Interviewer: The target is acylphosphatase from Apilactobacillus: MSNKSINVIVKGIVQGVGYRVTVKRIANELNIVGTVQNLKNGNVKIVAAGNSNKIEKFITLIKNNPTPFSKVDDISIESNYQNNNKYSDFKIII

The starting antibody Fv, numbered sequentially along each chain, is: VH: QITLKESGPTLVKPTQTLTLTCTFSGFSLSTSGVIVSWIRQPPGKALEWLASINTDDKKAYNPSLKSRLTVTKDTSKNQVVLTMTNMDPVDTATYYCARIEGDALAYWGQGTLVTVSS VL: DIQMTQSPSSLSTSVGDRVTITCRASQDIEIILAWYQQKPGKAPKLLIYDALILQSGVASRFSGSGSGTDFTFTISSLQPEDVATYFCQQNVKAPLTFGQGTKLEIK

This is the structural model for those sequences.
Amino acid sequence: MSNKSINVIVKGIVQGVGYRVTVKRIANELNIVGTVQNLKNGNVKIVAAGNSNKIEKFITLIKNNPTPFSKVDDISIESNYQNNNKYSDFKIII
Amino acid sequence: QITLKESGPTLVKPTQTLTLTCTFSGFSLSTSGVIVSWIRQPPGKALEWLASINTDDKKAYNPSLKSRLTVTKDTSKNQVVLTMTNMDPVDTATYYCARIEGDALAYWGQGTLVTVSS
Amino acid sequence: DIQMTQSPSSLSTSVGDRVTITCRASQDIEIILAWYQQKPGKAPKLLIYDALILQSGVASRFSGSGSGTDFTFTISSLQPEDVATYFCQQNVKAPLTFGQGTKLEIK
């Protein structure tokens, strides 16, 4: 059993379509902590930490168009060890 | 510069079908992240969302009006079209088209008043 | 459906006064709330999105706060050009819904 921490950039139709709220709900269901935010370039940034198996499920769910109007065109994932123990919940930030 | 403009009849009779066209410039439905919405406002009353359509032809309708509404797009003409059947005097309102950007209706047309009267 | 309830329905106050308008959502909408200004005969104008972010070109006297179900819109120092009706709106879930509006007048 291992923990994993990632930084994610999501490209596509992901702002104005309920995407951030849905990401938070998925994270809470999977006991994942971190943040989600809209970027000025139209992308979404996600920081996520949790159980490695739950992080893998999280990645699958957030890229498979989790809202009616969302379309994920590309997803970029990077391990980020600096996120360990940084978060106690999952928040939408600005 | 992004603009939207509503066009169509200003007077319709009860039971007739209303067709409104939103013509826009400064952006294209064929590019990134565009959602166009129709909203109406009866005189002196709150705004009511009617329908939305995106670049991938996905559509959403206000459930209370869904049986009466159809939204379509013509990307080559930069137009979105709203059709509303079985008009009634209570449907008298200013009708707007607007573009969602981020999580809000950032750009609005000037609106067109549609009066439903015998 | 998510119902949006504004308070007050109308307000009359003086130039230079601080104005506060509240909006309550019937369900948790996180921070996905917008505020609009509508002058007579005109379309709404977006002022604030994500509860607290000013739209580009909007005067700094306008601000917003809140999350979850309770939100506040503030004009720090009322100006004559601020005479309008103000609406909140949630964009979390269809149907997209608006508050009933607050009509702001100057004495």
């Amino acid at each position: 059993m291992s923990n994993k921490s990632i930084n994610v950039i999501v490209k596509g139709i992901v702002q104005g379509v309920g995407y951030r709220v849905t990401v938070k709900r998925i994270a809470n269901e999977l006991n994942i902590v971190g943040t989600v935010q809209n970027l000025k370039n139209g992308n979404v940034k996600i920081v996520a930490a949790g159980n490695s198996n739950k992080i893998e499920k999280f990645i699958t769910l957030i890229k498979n168009n989790p809202t009616p109007f969302s379309k994920v065109d590309d997803i970029s994932i990077e391990s980020n060890y600096q996120n360990n123990n940084k978060y106690s919940d999952f928040k939408i930030i600005i | 510069q992004i603009t939207l403009k509503e066009s169509g009849p200003t007077l319709v009779k009860p039971t007739q079908t209303l067709t409104l066209t939103c013509t826009f410039s400064g952006f294209s439905l064929s590019t990134s992240g565009v959602i166009v919405s129709w909203i109406r406002q009866p005189p002196g009353k709150a705004l009511e969302w009617l329908a939305s359509i995106n670049t991938d032809d996905k559509k959403a309708y206000n459930p209370s009006l869904k049986s009466r509404l159809t939204v379509t797009k013509d990307t080559s003409k930069n137009q979105v079209v709203l059709t509303m059947t079985n008009m009634d005097p209570v449907d008298t309102a200013t009708y707007y088209c607007a573009r969602i950007e981020g999580d809000a209706l950032a750009y609005w047309g000037q609106g067109t008043l549609v009066t439903v009267s015998s | 459906d998510i119902q949006m309830t504004q308070s007050p329905s109308s307000l009359s106050t003086s130039v230079g006064d601080r104005v506060t308008i509240t909006c309550r959502a019937s369900q948790d909408i996180e921070i996905i709330l917008a505020w609009y200004q509508q002058k007579p005969g005109k379309a709404p104008k977006l002022l604030i999105y994500d509860a607290l972010i000013l739209q580009s070109g909007v005067a700094s006297r306008f601000s917003g706060s809140g999350s979850g179900t309770d939100f506040t819109f503030t004009i720090s120092s009322l100006q004559p050009e601020d005479v309008a009706t103000y609406f909140c709106q949630q964009n979390v879930k269809a149907p997209l819904t608006f508050g009933q509006g607050t009509k702001l007048e100057i004495k």

Designer: Every structure and binding effect discussed here is computed, not measured.

Interviewer: The first round is VH G33Y, in CDR-H1, where glycine only grazes target Ile13. Should I prioritize it when choosing binders to make?

Designer: There's no particular reason to; predicted binding is about the same. Tyrosine packs against target Ile13 and hydrogen-bonds to the Phe69 backbone, while VL Ile32 meets target Arg20. Why these additions bring no gain is unclear. The starting design remains our template, the best so far.

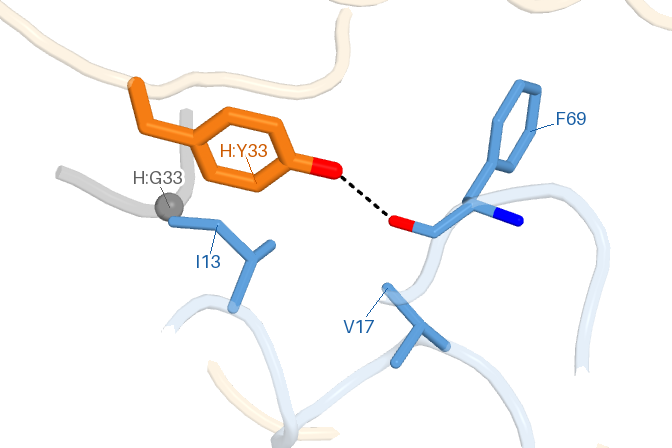
VH G33Y, with the old side chain gray, the new one orange, and target Ile13, Val17 and Phe69 blue. The close-ups each come from a single predicted structure, whose polar contacts are dashed; the discussion ignores those that don't recur across predictions.

Interviewer: VH Lys58, in CDR-H2, rests against target Phe69. Does K58W undermine what the template does well?

Designer: Yes, severely, according to the prediction. No reliable binding arrangement emerges. The rigid indole may not fit where flexible lysine does, so lysine stays.

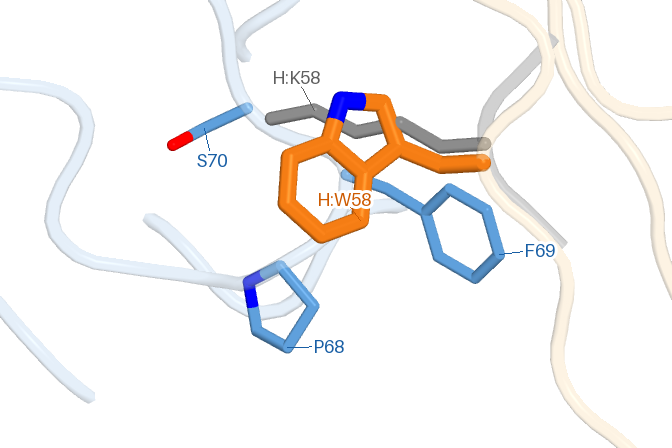
VH K58W, overlaid on the template's pose, with target Pro68, Phe69 and Ser70.

Interviewer: VL Glu30, in CDR-L1, touches target Val21, Lys24 and Ile92, forming a salt bridge with the lysine. Judge E30D: does binding drop?

Designer: No, predicted binding climbs. Aspartate keeps the bridge and the contact with target Ile92, though it no longer packs against Val21 or Lys24. A shorter acid may pay less to hold its charge in place. E30D enters the template.

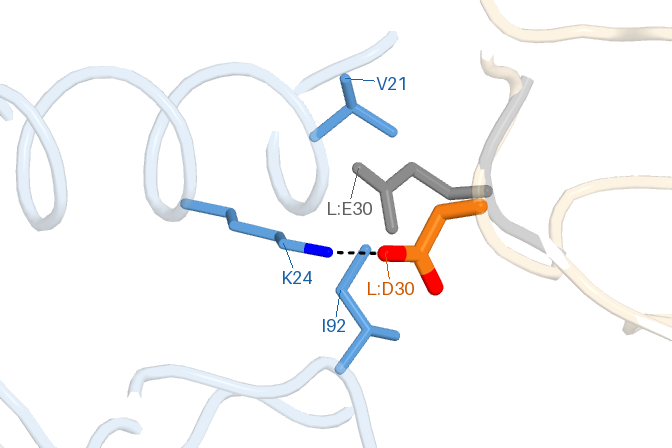
VL E30D with target Val21, Lys24 and Ile92.

Interviewer: VH Thr55, in CDR-H2, just brushes target Ile13. Is T55S a help, a hindrance, or neither?

Designer: A large predicted help, and it carries forward. Serine hardly touches that isoleucine either, but VH Ser32 gains a hydrogen bond to target Asp73, VH Asn54 meets target Ile13, and VH Lys58 hydrogen-bonds to the target's Ser70 backbone. Removing the methyl perhaps lets the neighbouring loops settle.

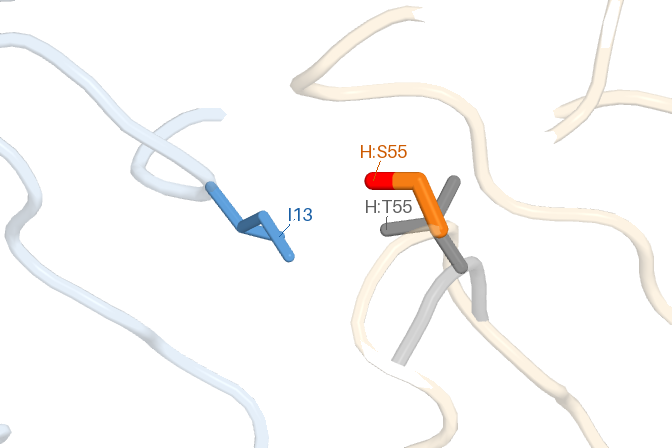
VH T55S with target Ile13.

Interviewer: VL Asp30 pairs with target Lys24 and touches Ile92. Would the antibody bind better or worse after D30F?

Designer: Far worse, as modelled, with no dependable placement on the target. Phenylalanine cannot form the salt bridge, a likely cause. Aspartate stays.

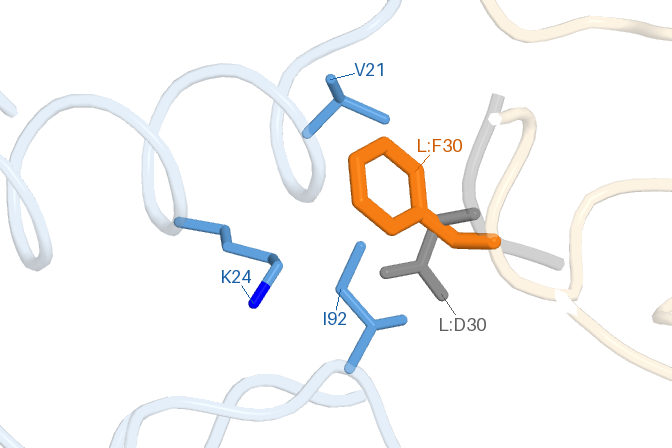
VL D30F with target Val21, Lys24 and Ile92.

Interviewer: VH Ile35, in CDR-H1, lies against target Ile13 and Phe69. Characterise the binding outcome of I35L.

Designer: Impaired binding is predicted. Leucine keeps only the contact with target Phe69. VL Ile32 picks up target Val21, but VH Ser32 loses target Asp73 and VH Asn54 loses target Ile13. Side-chain branching seems to matter here, so the template keeps isoleucine.

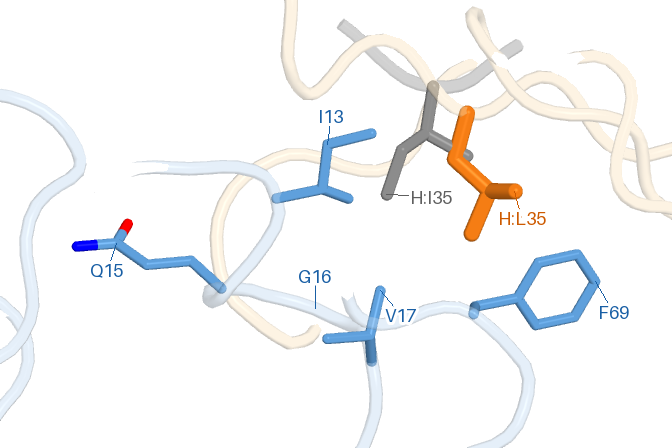
VH I35L with target Ile13, Gln15, Gly16, Val17 and Phe69.

Interviewer: Back to VL Asp30, with its bridge to target Lys24 and contact with Ile92. Should I prioritize D30W?

Designer: No, deprioritize it; computed binding falls sharply. The complex is too uncertain to read contacts from. As with phenylalanine, lost charge and added bulk could both contribute.

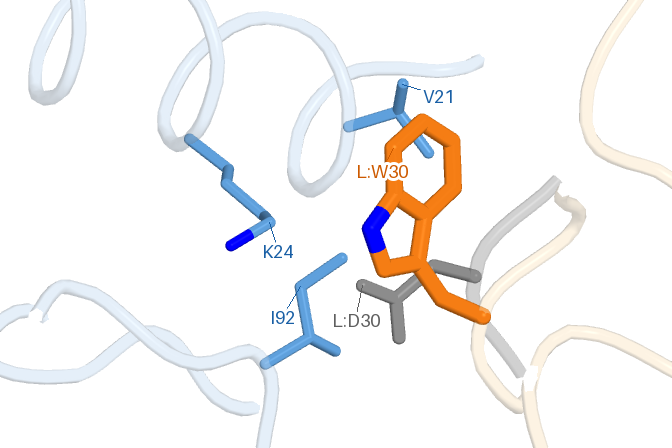
VL D30W with target Val21, Lys24 and Ile92.

Interviewer: VL Asn91, in CDR-L3, hydrogen-bonds to the backbone of target Gly16. Does N91R undermine the template?

Designer: Yes, it is expected to, so asparagine stays. Arginine merely skims that glycine. VH Ser32 also loses target Asp73, and VH Asn54 loses target Ile13 and its bond to the Phe69 backbone. The long side chain may shift how the whole Fv sits.

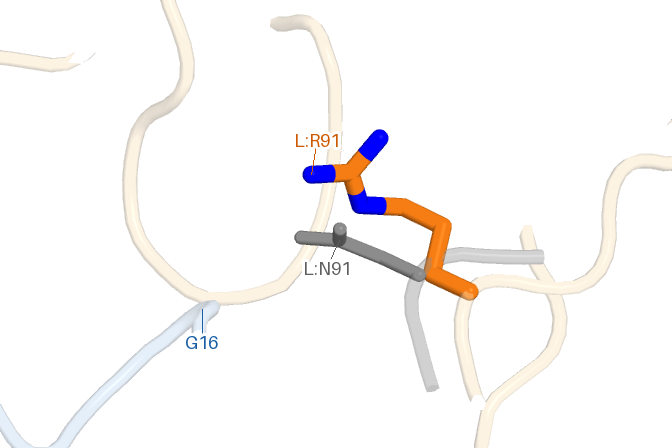
VL N91R with target Gly16.

Interviewer: VH Asp103, in CDR-H3, forms a salt bridge with target Arg20, sits against Gly16, and hydrogen-bonds to that glycine's backbone and to Asn38. Judge D103T: does binding drop?

Designer: Yes, predicted binding drops steeply, leaving no trustworthy picture of the complex. Neutral, branched threonine probably cannot sustain the carboxylate's network. The template is unchanged.

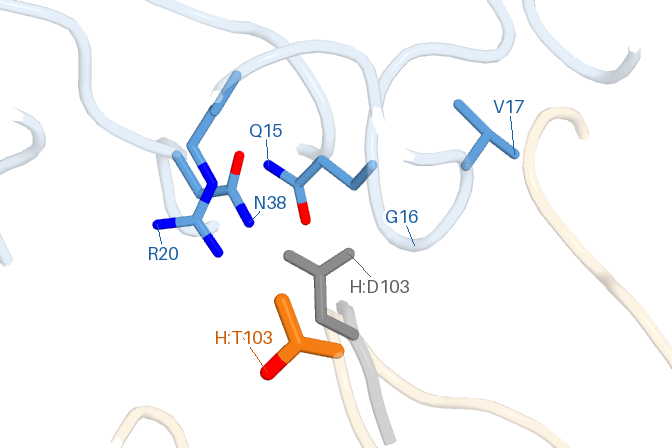
VH D103T with target Gln15, Gly16, Val17, Arg20 and Asn38.

Interviewer: VH Ser32, in CDR-H1, hydrogen-bonds to target Asp73. What is your verdict on S32P: help, hindrance, or neither?

Designer: A major hindrance in the prediction. Proline makes no lasting target contact. VH Asn54 and VH Asp103 lose their packing against target Ile13 and Gly16 respectively, although VL Ile32 gains target Val21. Proline lacks a hydrogen-bond donor and may also distort the loop, so serine remains.

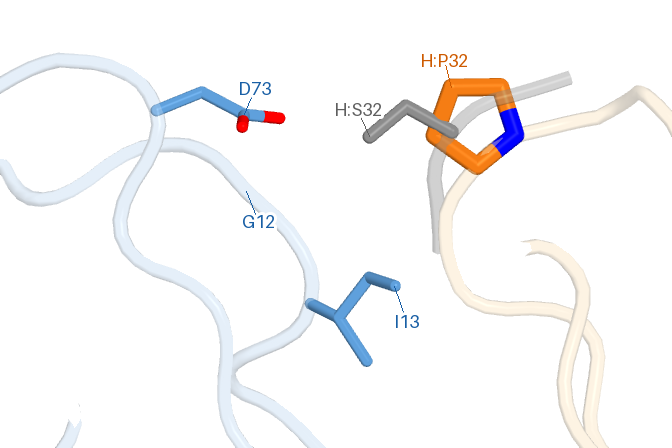
VH S32P with target Gly12, Ile13 and Asp73.

Interviewer: VH Gly102, in CDR-H3, makes a backbone-to-backbone hydrogen bond with target Gly16. Would binding be better or worse after G102Q?

Designer: Worse, the prediction says. Glutamine loses that bond and only brushes target Gln15, Arg20 and Asn38, while VH Ile35 and VH Ser52 come off target Phe69. Such a close backbone approach probably suits glycine, which stays.

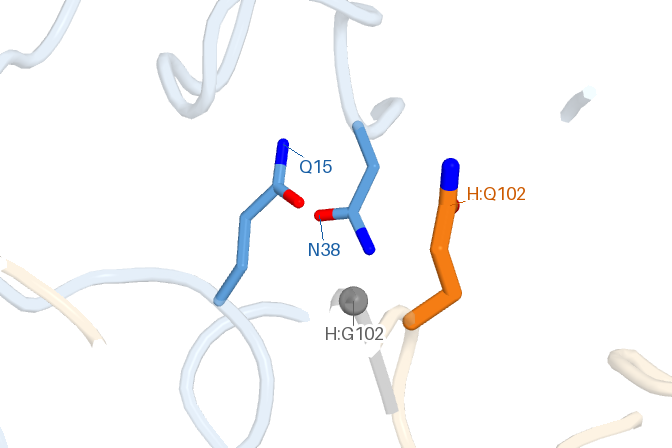
VH G102Q with target Gln15 and Asn38.

Interviewer: VL Asp50, in CDR-L2, forms a salt bridge with target Arg20. Characterise the outcome of D50G.

Designer: Greatly impaired binding, as computed. Glycine loses the bridge and scarcely reaches target Ile94. VH Ser32 and VH Asn54 lose their hydrogen bonds to the target, and VH Ser52 leaves target Phe69. The charge pair may help orient both chains, and the template retains it.

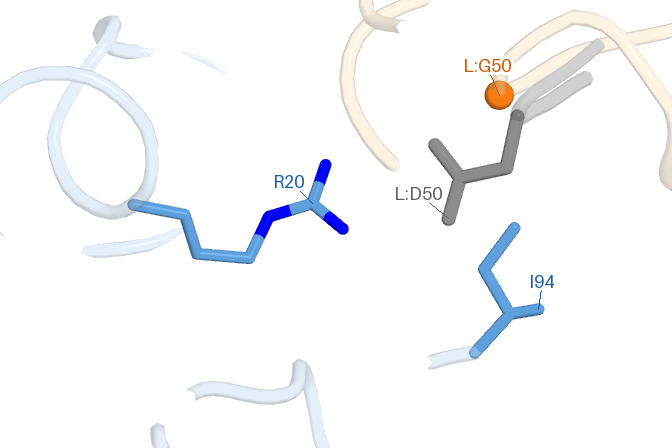
VL D50G with target Arg20 and Ile94.

Interviewer: VL Ile53, also in CDR-L2, leans on target Ile94. Should I prioritize I53L?

Designer: Yes, prioritize it; predicted binding rises, and the substitution joins the template. Leucine keeps the same partner, and VH Ile35 gains contact with target Gly16. Its shape may suit this hydrophobic spot better, though the contacts offer little explanation.

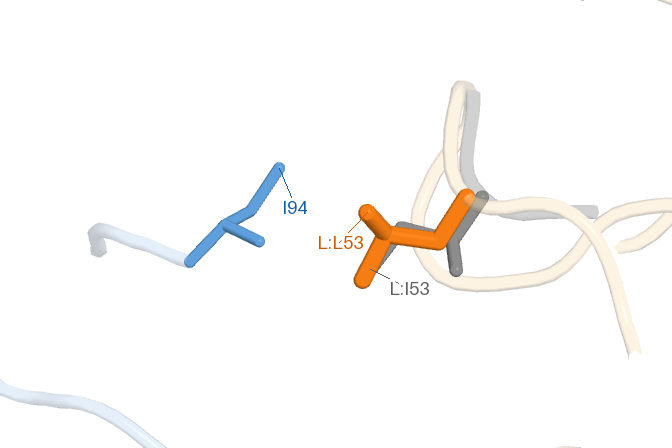
VL I53L with target Ile94.

Interviewer: VL Val92, in CDR-L3, packs against Val21 on a target helix. Does V92S undermine the template?

Designer: Yes, modelled binding weakens. Serine makes only glancing contact with target Gly18 and Val21. It is probably too small and polar to cover that surface, so valine stays.

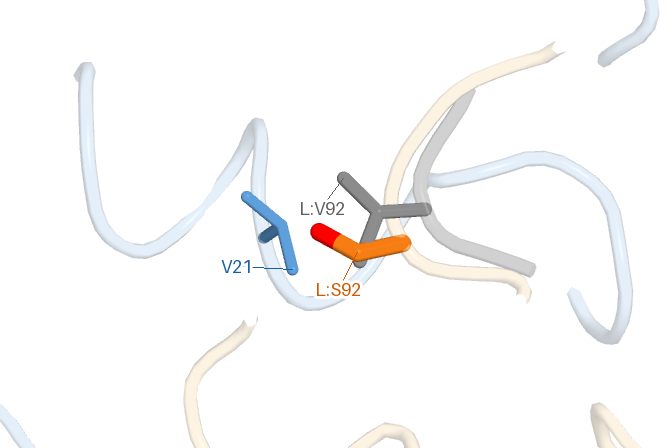
VL V92S with target Val21.

Interviewer: VH Asp56, in CDR-H2, lies against target Lys71 and forms a salt bridge with it. Judge D56F: does binding drop?

Designer: Yes, it is predicted to drop. The ring touches target Ile13, Lys71 and Asp73, but the bridge is gone. VH Ile35 also loses target Gly16, and VH Lys58 its bond to target Ser70. Broader packing apparently cannot replace an acid at this charged patch. Aspartate remains.

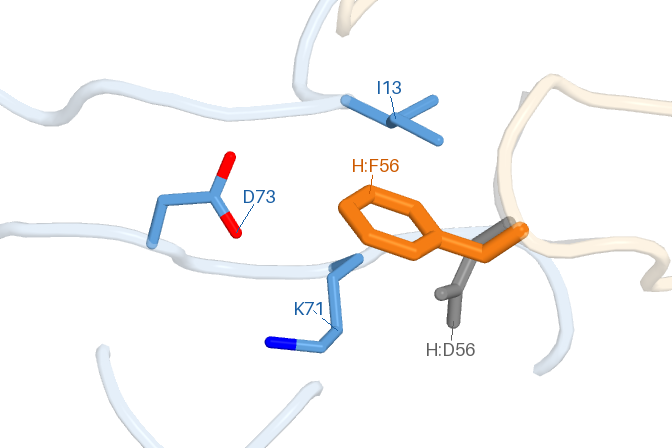
VH D56F with target Ile13, Lys71 and Asp73.

Interviewer: VH Asn54, in CDR-H2, touches target Ile13 and Phe69 and hydrogen-bonds to the latter's backbone. Is N54F a help, a hindrance, or neither?

Designer: A predicted help, giving a new template. Phenylalanine nestles against target Ile13, Val17 and Phe69, and VH Asp56 gains target Ile13. The asparagine's hydrogen bond goes, as do the bond from VH Lys58 to target Ser70 and the contacts of VH Ile35 and VH Ser52 with target Phe69. Covering this hydrophobic cluster plausibly outweighs those losses.

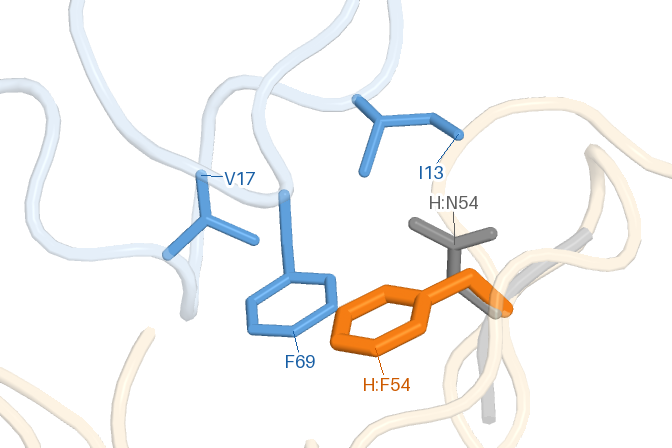
VH N54F with target Ile13, Val17 and Phe69.

Interviewer: Which design ranks highest overall?

Designer: The one with VH N54F+T55S and VL E30D+I53L, which has a confidently modelled interface and is predicted to bind far better than the start: VH: QITLKESGPTLVKPTQTLTLTCTFSGFSLSTSGVIVSWIRQPPGKALEWLASIFSDDKKAYNPSLKSRLTVTKDTSKNQVVLTMTNMDPVDTATYYCARIEGDALAYWGQGTLVTVSS VL: DIQMTQSPSSLSTSVGDRVTITCRASQDIDIILAWYQQKPGKAPKLLIYDALLLQSGVASRFSGSGSGTDFTFTISSLQPEDVATYFCQQNVKAPLTFGQGTKLEIK

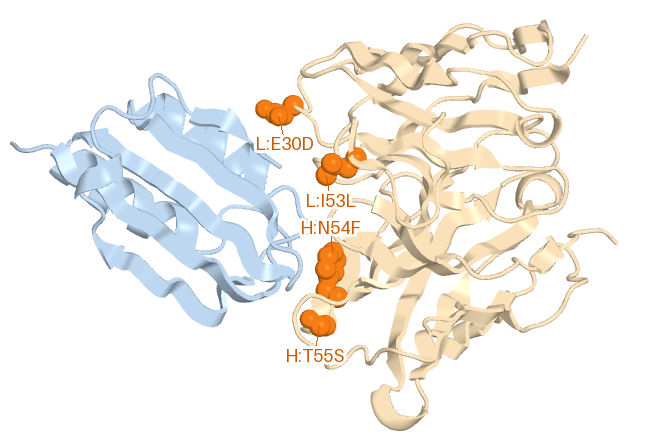
The final complex, with the target pale blue, the binder pale orange, and side chains that differ from the start as orange spheres.

Interviewer: What does this target want from a binder?

Designer: The predictions favor acids facing its basic residues: VH Asp103 and VL Asp50 at target Arg20, VH Asp56 beside target Lys71, and VL Asp30, in preference to glutamate, at target Lys24.

They favor hydrophobic side chains on its nonpolar patches: VH Phe54 on target Ile13, Val17 and Phe69; VL Ile32 and VL Val92 on target Val21; and VL Leu52 and VL Leu53 on target Ile94. Small residues suit other spots, with VH Gly102 against target Gly16, VH Ser32 bonding to target Asp73, and serine at VH 55.

They disfavor removing those acids, placing aromatics at VL 30, VH 56 or VH 58, and putting long side chains at VH 102 or VL 91, near target Gly16. Proline at VH 32, leucine at VH 35 and serine at VL 92 are also expected to weaken binding.